The target is a lipoprotein from Pseudomonas.

Target sequence: MCRFLLCALLAVCSGCAKDHAKPPANLNYVSVERESFRLYAIRYQSDVDVLDLFNRGEGVGMASGTLECALADDHDFSVDKAMQFSAVGLIDSDVSKREKEKSSYLTSAFLVETSSDRSSQRYLSTTELNNLLSNKTQIPCKVVITAFGYKTYYSNTMNIPTADLLREINKPE

Starting minibinder sequence: MRQRVFSRDARDDEGQSLYLQAYLPIGDPPAVVMVPRGGEVRTLRFPLPPVDNDDEEAVDRAMDELVELVKAAR

The predicted pose of the binder on its target:
Amino acid sequence: MCRFLLCALLAVCSGCAKDHAKPPANLNYVSVERESFRLYAIRYQSDVDVLDLFNRGEGVGMASGTLECALADDHDFSVDKAMQFSAVGLIDSDVSKREKEKSSYLTSAFLVETSSDRSSQRYLSTTELNNLLSNKTQIPCKVVITAFGYKTYYSNTMNIPTADLLREINKPE
Amino acid sequence: MRQRVFSRDARDDEGQSLYLQAYLPIGDPPAVVMVPRGGEVRTLRFPLPPVDNDDEEAVDRAMDELVELVKAAR
């Protein structure tokens, strides 16, 4: 019986995962713009190079990196408690490519509802988004980085002004 | 060395839009793909060899392979 419990400590194996001891990055919001019907470009900056946190002598390195934003009142960013309503996407450098210093990042985000068993995510409609965001002035976001063998890394909270996101949601196609 | 996001706007075998955004592996971790489809977004992982993210031809080949892997994973 215990074998499944031991093997199932994948998401929250705090006794097995190492503490990375990396201080949370401070993020600064820059802008949000709709790229396409269902994709929103969020630009932001960080005081730490979040894409390099687990490289160099860390073994496996970064497995994934996302920006996650809470679109409703649930602000639990832990990876084992997926938020029902969120903006989410992969973290990219907002640099042309060379080695330009860049603490600047871009995330092309999907605005989604995650099912209660966390097995699927669906797009939120314009009507649903307007309803969800009608009472909010700020949308909290965190950078979330995973690397095998380490506890999940979370940045400090960055807020997107709700008005900026609503403006982009309500633009004509 | 720096992880980058690449995207493709392709079509599946039935002509429906297939957009994906991906990390291509730069070391041991697999490719990570986010793909909206059929009103849903899925995150998929595929073991691929490391790809030099500054080599446009290698990136194009890896992304073409990812499109086919995503189509097969339906």

All structures and outcomes described here are computational predictions, and none has been tested by experiment.

The first mutant, Y23N, ranks worse than the starting design, which remains the baseline. Tyr23, in the binder's second strand, packs against the target's Met62, Ser64, Gly65, Leu90 and Ile91 and hydrogen-bonds to the backbone of Gly65 and Ile91. Asparagine keeps only the Leu90 contact, probably because it is too short to fill the site or reach those backbone groups.

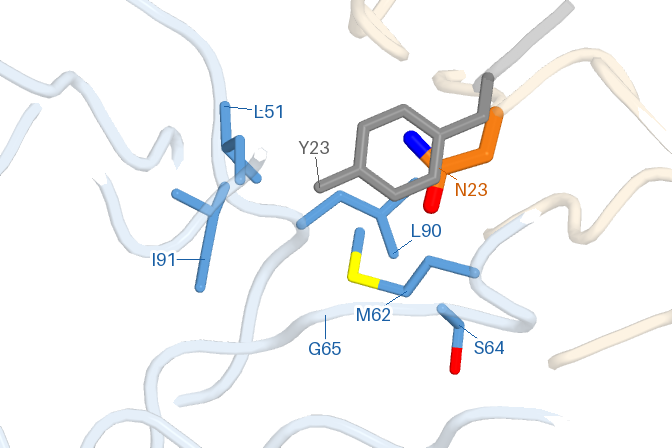
Y23N near target Met62, Gly65, Leu90 and Ile91, with the old side chain in gray, the new one in orange and target residues in blue. Each close-up shows one of several predicted models, with close polar atoms joined by dashes; a bond that most other predictions lack is treated as absent in the text.

R2Y is expected to reduce affinity sharply. Arg2, in the binder's N-terminal loop, forms a salt bridge with target Asp49 and a hydrogen bond with Ser93. Tyrosine only grazes Ser93, and its uncharged ring cannot replace the ion pair.

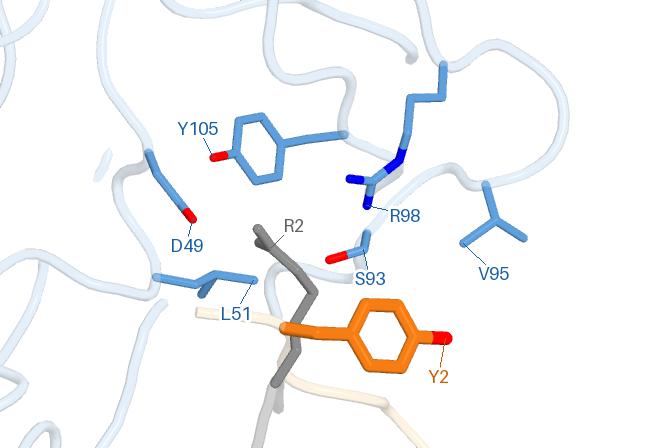
R2Y with target Asp49, Leu51 and Ser93.

At the next loop position, Q3R leaves the ranking essentially unchanged. Arginine preserves the packing of Gln3 against target Met62 and adds a hydrogen bond to that residue's backbone. Small gains and losses elsewhere, including the loss of binder Tyr23's contact with target Ile91, may cancel any benefit. The baseline keeps Gln3.

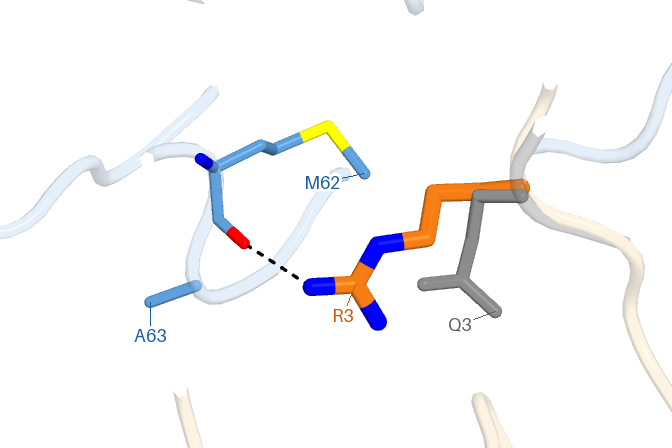
Q3R beside target Met62 and Ala63.

R45E is computed to be about neutral and is not adopted. Arg45, in the binder's fourth strand, only brushes target Ser64, and glutamate makes no lasting contact. Tolerance of a charge reversal suggests that this position contributes little to the interface.

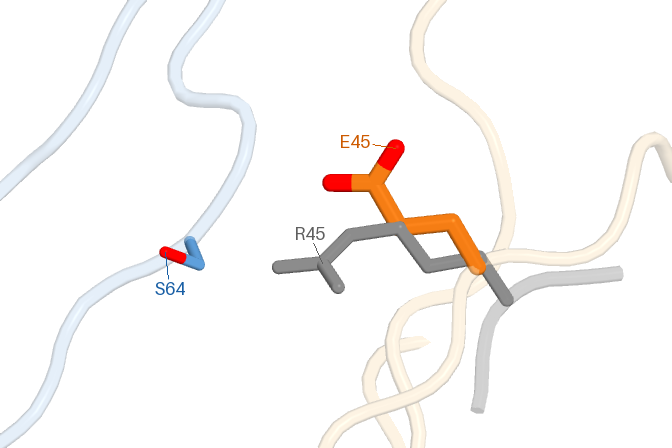
R45E and target Ser64.

The R2L mutant ranks far worse than the baseline. Leucine makes only marginal contact with target Asp49, and both the salt bridge and the hydrogen bond to Ser93 disappear. With an aromatic and an aliphatic replacement faring similarly, the likely requirement is arginine's combination of reach, positive charge and hydrogen-bond donors.

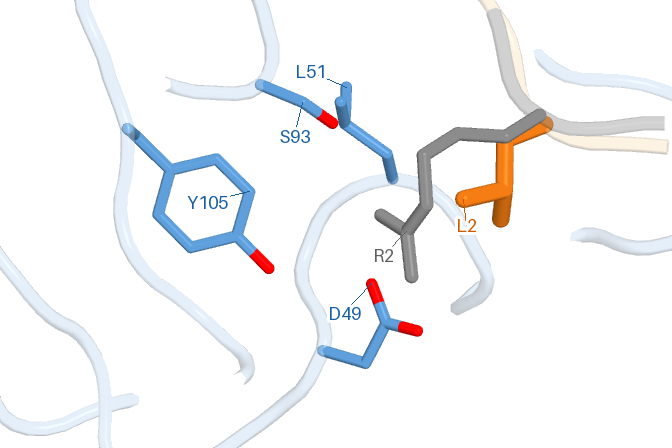
R2L with target Asp49, Leu51 and Ser93.

Y23P is computed to be strongly unfavorable. The binder can no longer be placed on the target with confidence, so individual contacts cannot be interpreted. Proline removes the phenolic side chain and also lacks the backbone NH used in strand pairing, so it may disturb the binder's sheet as well as the interface.

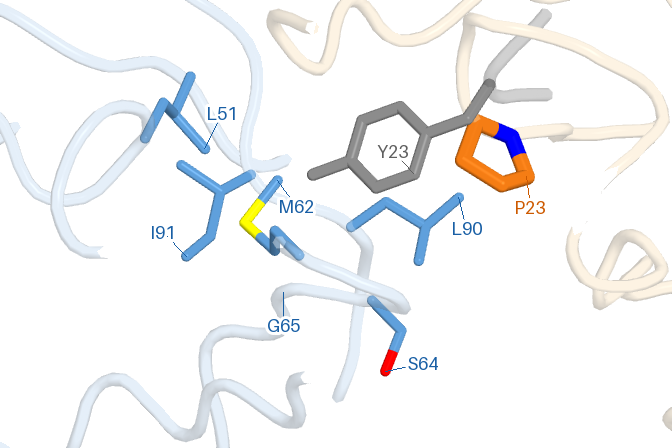
Y23P with target Met62, Ser64, Gly65, Leu90 and Ile91.

No appreciable change in affinity is predicted for E40R. Glu40, in the binder's fourth strand, lies against target Gln121, and arginine extends that packing to Ser120. Neither residue forms a salt bridge with the target, which may explain the indifference to charge. Glu40 is retained.

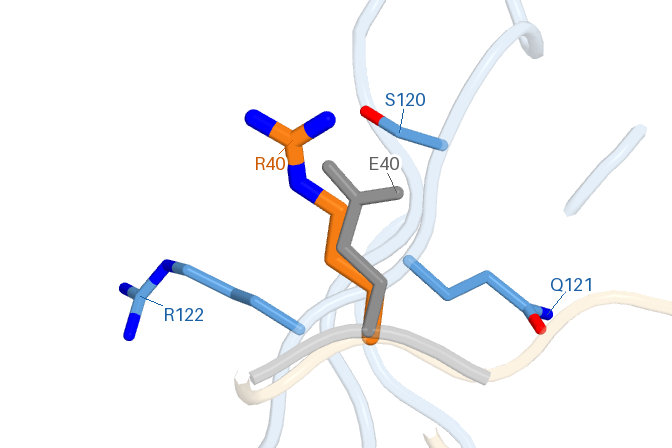
E40R alongside target Ser120, Gln121 and Arg122.

Q3Y ranks worse than the baseline. Like arginine, tyrosine keeps the packing on target Met62 and adds a hydrogen bond to its backbone. Binder Pro29 loses its contact with Met62, but it also does so in the neutral R45E mutant, so the contacts do not clearly account for the decline.

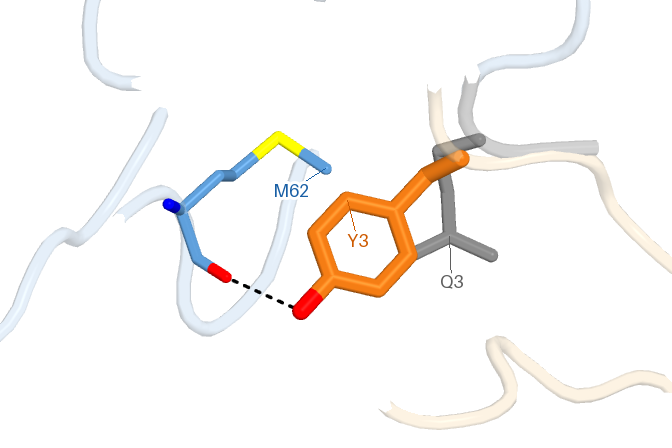
Q3Y next to target Met62.

A reduction in affinity is expected for M1W. The binder's N-terminal methionine makes only glancing contact with target Arg56, and tryptophan finds no stable partner. The binder also shifts on the target, which suggests that the bulky ring perturbs the arrangement without gaining a site of its own.

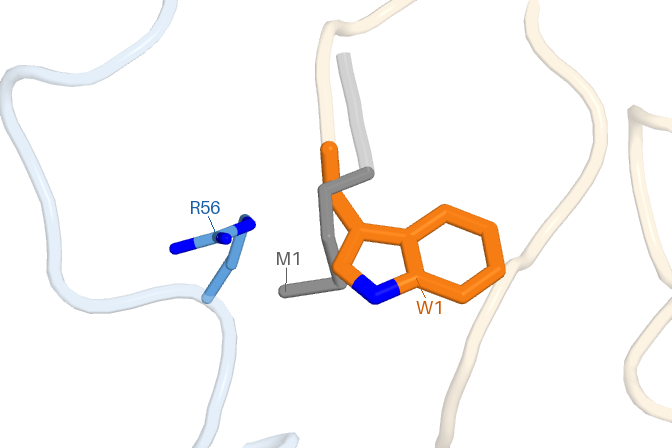
M1W and target Arg56.

Y23F ranks far below the baseline. Phenylalanine still packs against target Met62, Ser64 and Leu90, but it loses the packing and backbone hydrogen bonds at Gly65 and Ile91. Because the substitution removes only the hydroxyl, that group appears central to the role of Tyr23. The contacts do not explain why the smaller asparagine, which also lacks these bonds, is penalized less.

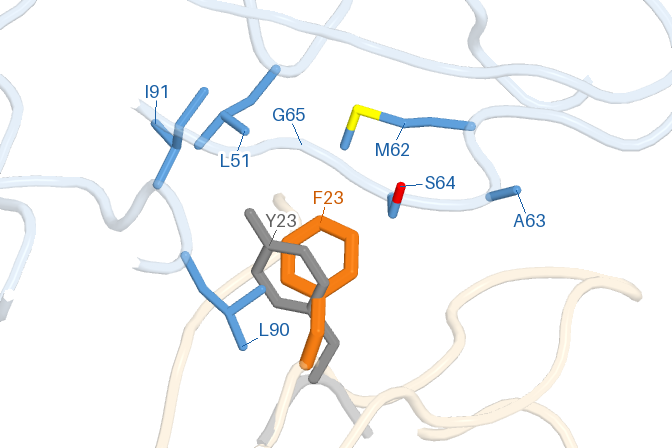
Y23F among target Met62, Ser64, Gly65, Leu90 and Ile91.

D28E ranks level with the baseline and is not carried forward. Asp28 sits in a binder loop at the edge of the interface, just touching target Val60. Glutamate keeps the charge and makes no persistent contact, consistent with a position that is largely exposed to solvent.

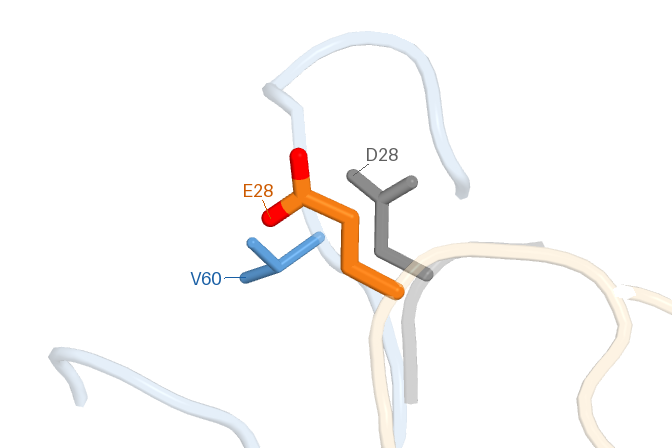
D28E near target Val60.

Q21L is expected to enhance affinity substantially and becomes the new baseline. Gln21, in the binder's second strand, hydrogen-bonds to the backbone of target Leu90 and Ser108 and packs against Phe110. Leucine gives up those bonds, keeps Phe110 and adds packing against Leu39. Elsewhere, binder Arg2 gains contact with target Leu51, and binder Pro30 with target Phe148. The patch formed by Leu39 and Phe110 is hydrophobic, so a nonpolar side chain probably suits it better than an amide whose hydrogen bonds may not repay the cost of shedding water.

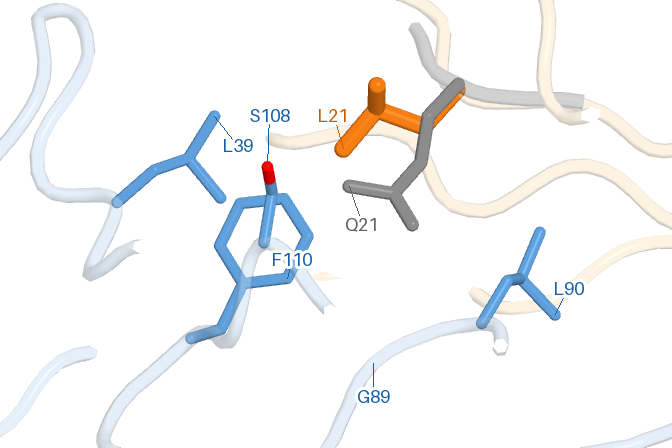
Q21L with target Leu39, Leu90, Ser108 and Phe110.

Added to the Q21L baseline, Q3R is computed to be unfavorable and is not kept. Arginine again packs on target Met62 and bonds to its backbone, while binder Met34 loses contact with target Val88. That loss may contribute, although the local contacts are the same as when Q3R was neutral. The effect of a substitution can thus depend on the sequence around it.

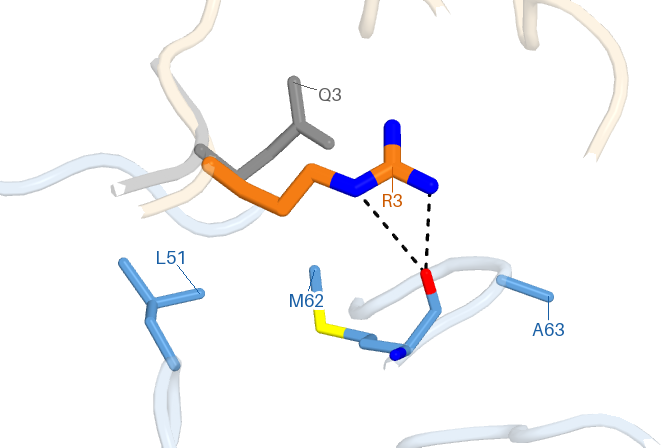
Q3R with target Leu51, Met62 and Ala63.

P36A ranks better than the baseline and is carried forward with Q21L. Pro36, in the binder's third strand, packs against target Phe110 and Tyr123, whereas alanine retains only Phe110. Binder Pro29, Pro30 and Glu40 also lose packing against the target, so the contacts do not explain the gain. One possibility is that alanine, by restoring a backbone NH and easing proline's constraint, lets the strand adopt a better geometry.

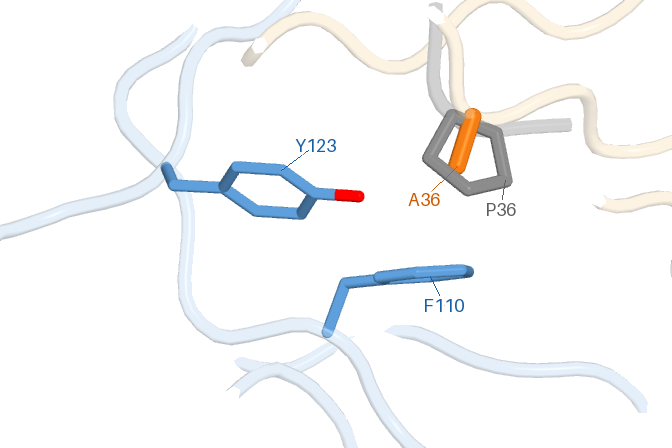
P36A against target Phe110 and Tyr123.

On the Q21L+P36A baseline, V32I is predicted to have little effect on affinity. Val32, in the binder's third strand, lightly touches target Ala63, Ser64 and Leu90, and isoleucine packs more definitely against Ser64. An extra methylene against a small polar residue probably offers little, and Val32 stays.

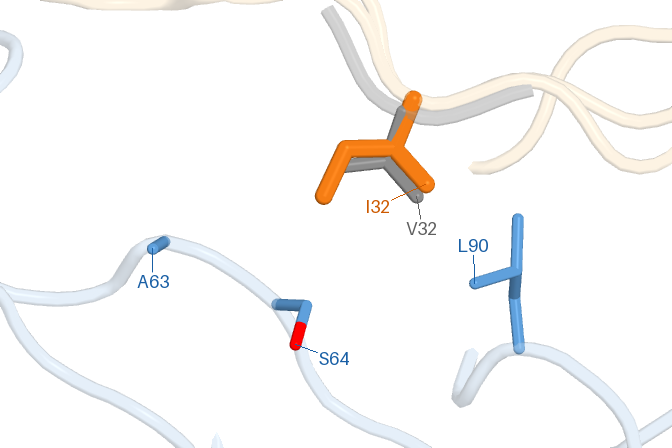
V32I with target Ala63, Ser64 and Leu90.

The best design overall is Q21L+P36A, which ranks far better than the starting design and has a confidently predicted interface.

Final sequence: MRQRVFSRDARDDEGQSLYLLAYLPIGDPPAVVMVARGGEVRTLRFPLPPVDNDDEEAVDRAMDELVELVKAAR

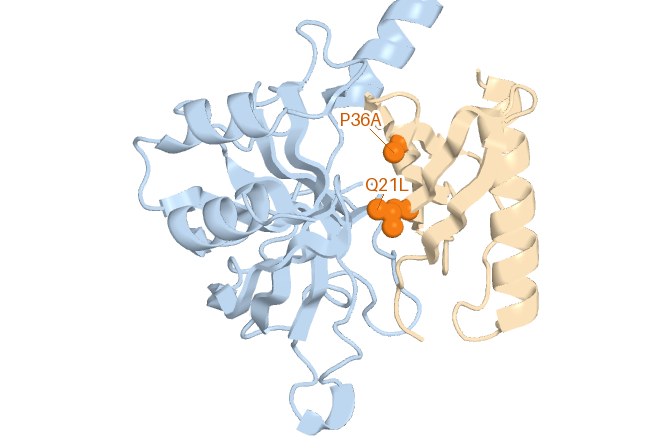
The whole final complex, with the target in pale blue, the binder in pale orange and the Q21L and P36A side chains as orange spheres.

Against this target, the predictions favor a binder that combines specific polar anchors with hydrophobic packing along its strands. Position 2 favors arginine, which pairs with target Asp49, hydrogen-bonds to Ser93 and rests against Leu51. Position 23 favors tyrosine, whose ring packs among target Met62, Ser64 and Leu90 while its hydroxyl appears to engage the backbone of Gly65 and Ile91. Position 21 favors a nonpolar side chain, leucine here, facing target Leu39 and Phe110, and position 36 does better with alanine than with proline.

Several positions that were never varied complete the modelled interface. Binder Tyr19, Met34 and Val41 together cover target Leu39, Val88 to Leu90, Phe110, Val112 and Tyr123. Binder Arg4 forms a salt bridge with target Asp92, and binder Val5, Gly39 and Val41 make backbone hydrogen bonds to target Asp92, Tyr123 and Gln121, respectively.

The predictions disfavor hydrophobic or aromatic replacements for Arg2, any of the tested replacements for Tyr23, and tryptophan at position 1. Position 3 is best left as glutamine, since larger residues bring no computed benefit despite an added hydrogen bond. The substitutions tested at binder positions 28, 32, 40 and 45 are tolerated but offer no predicted gain.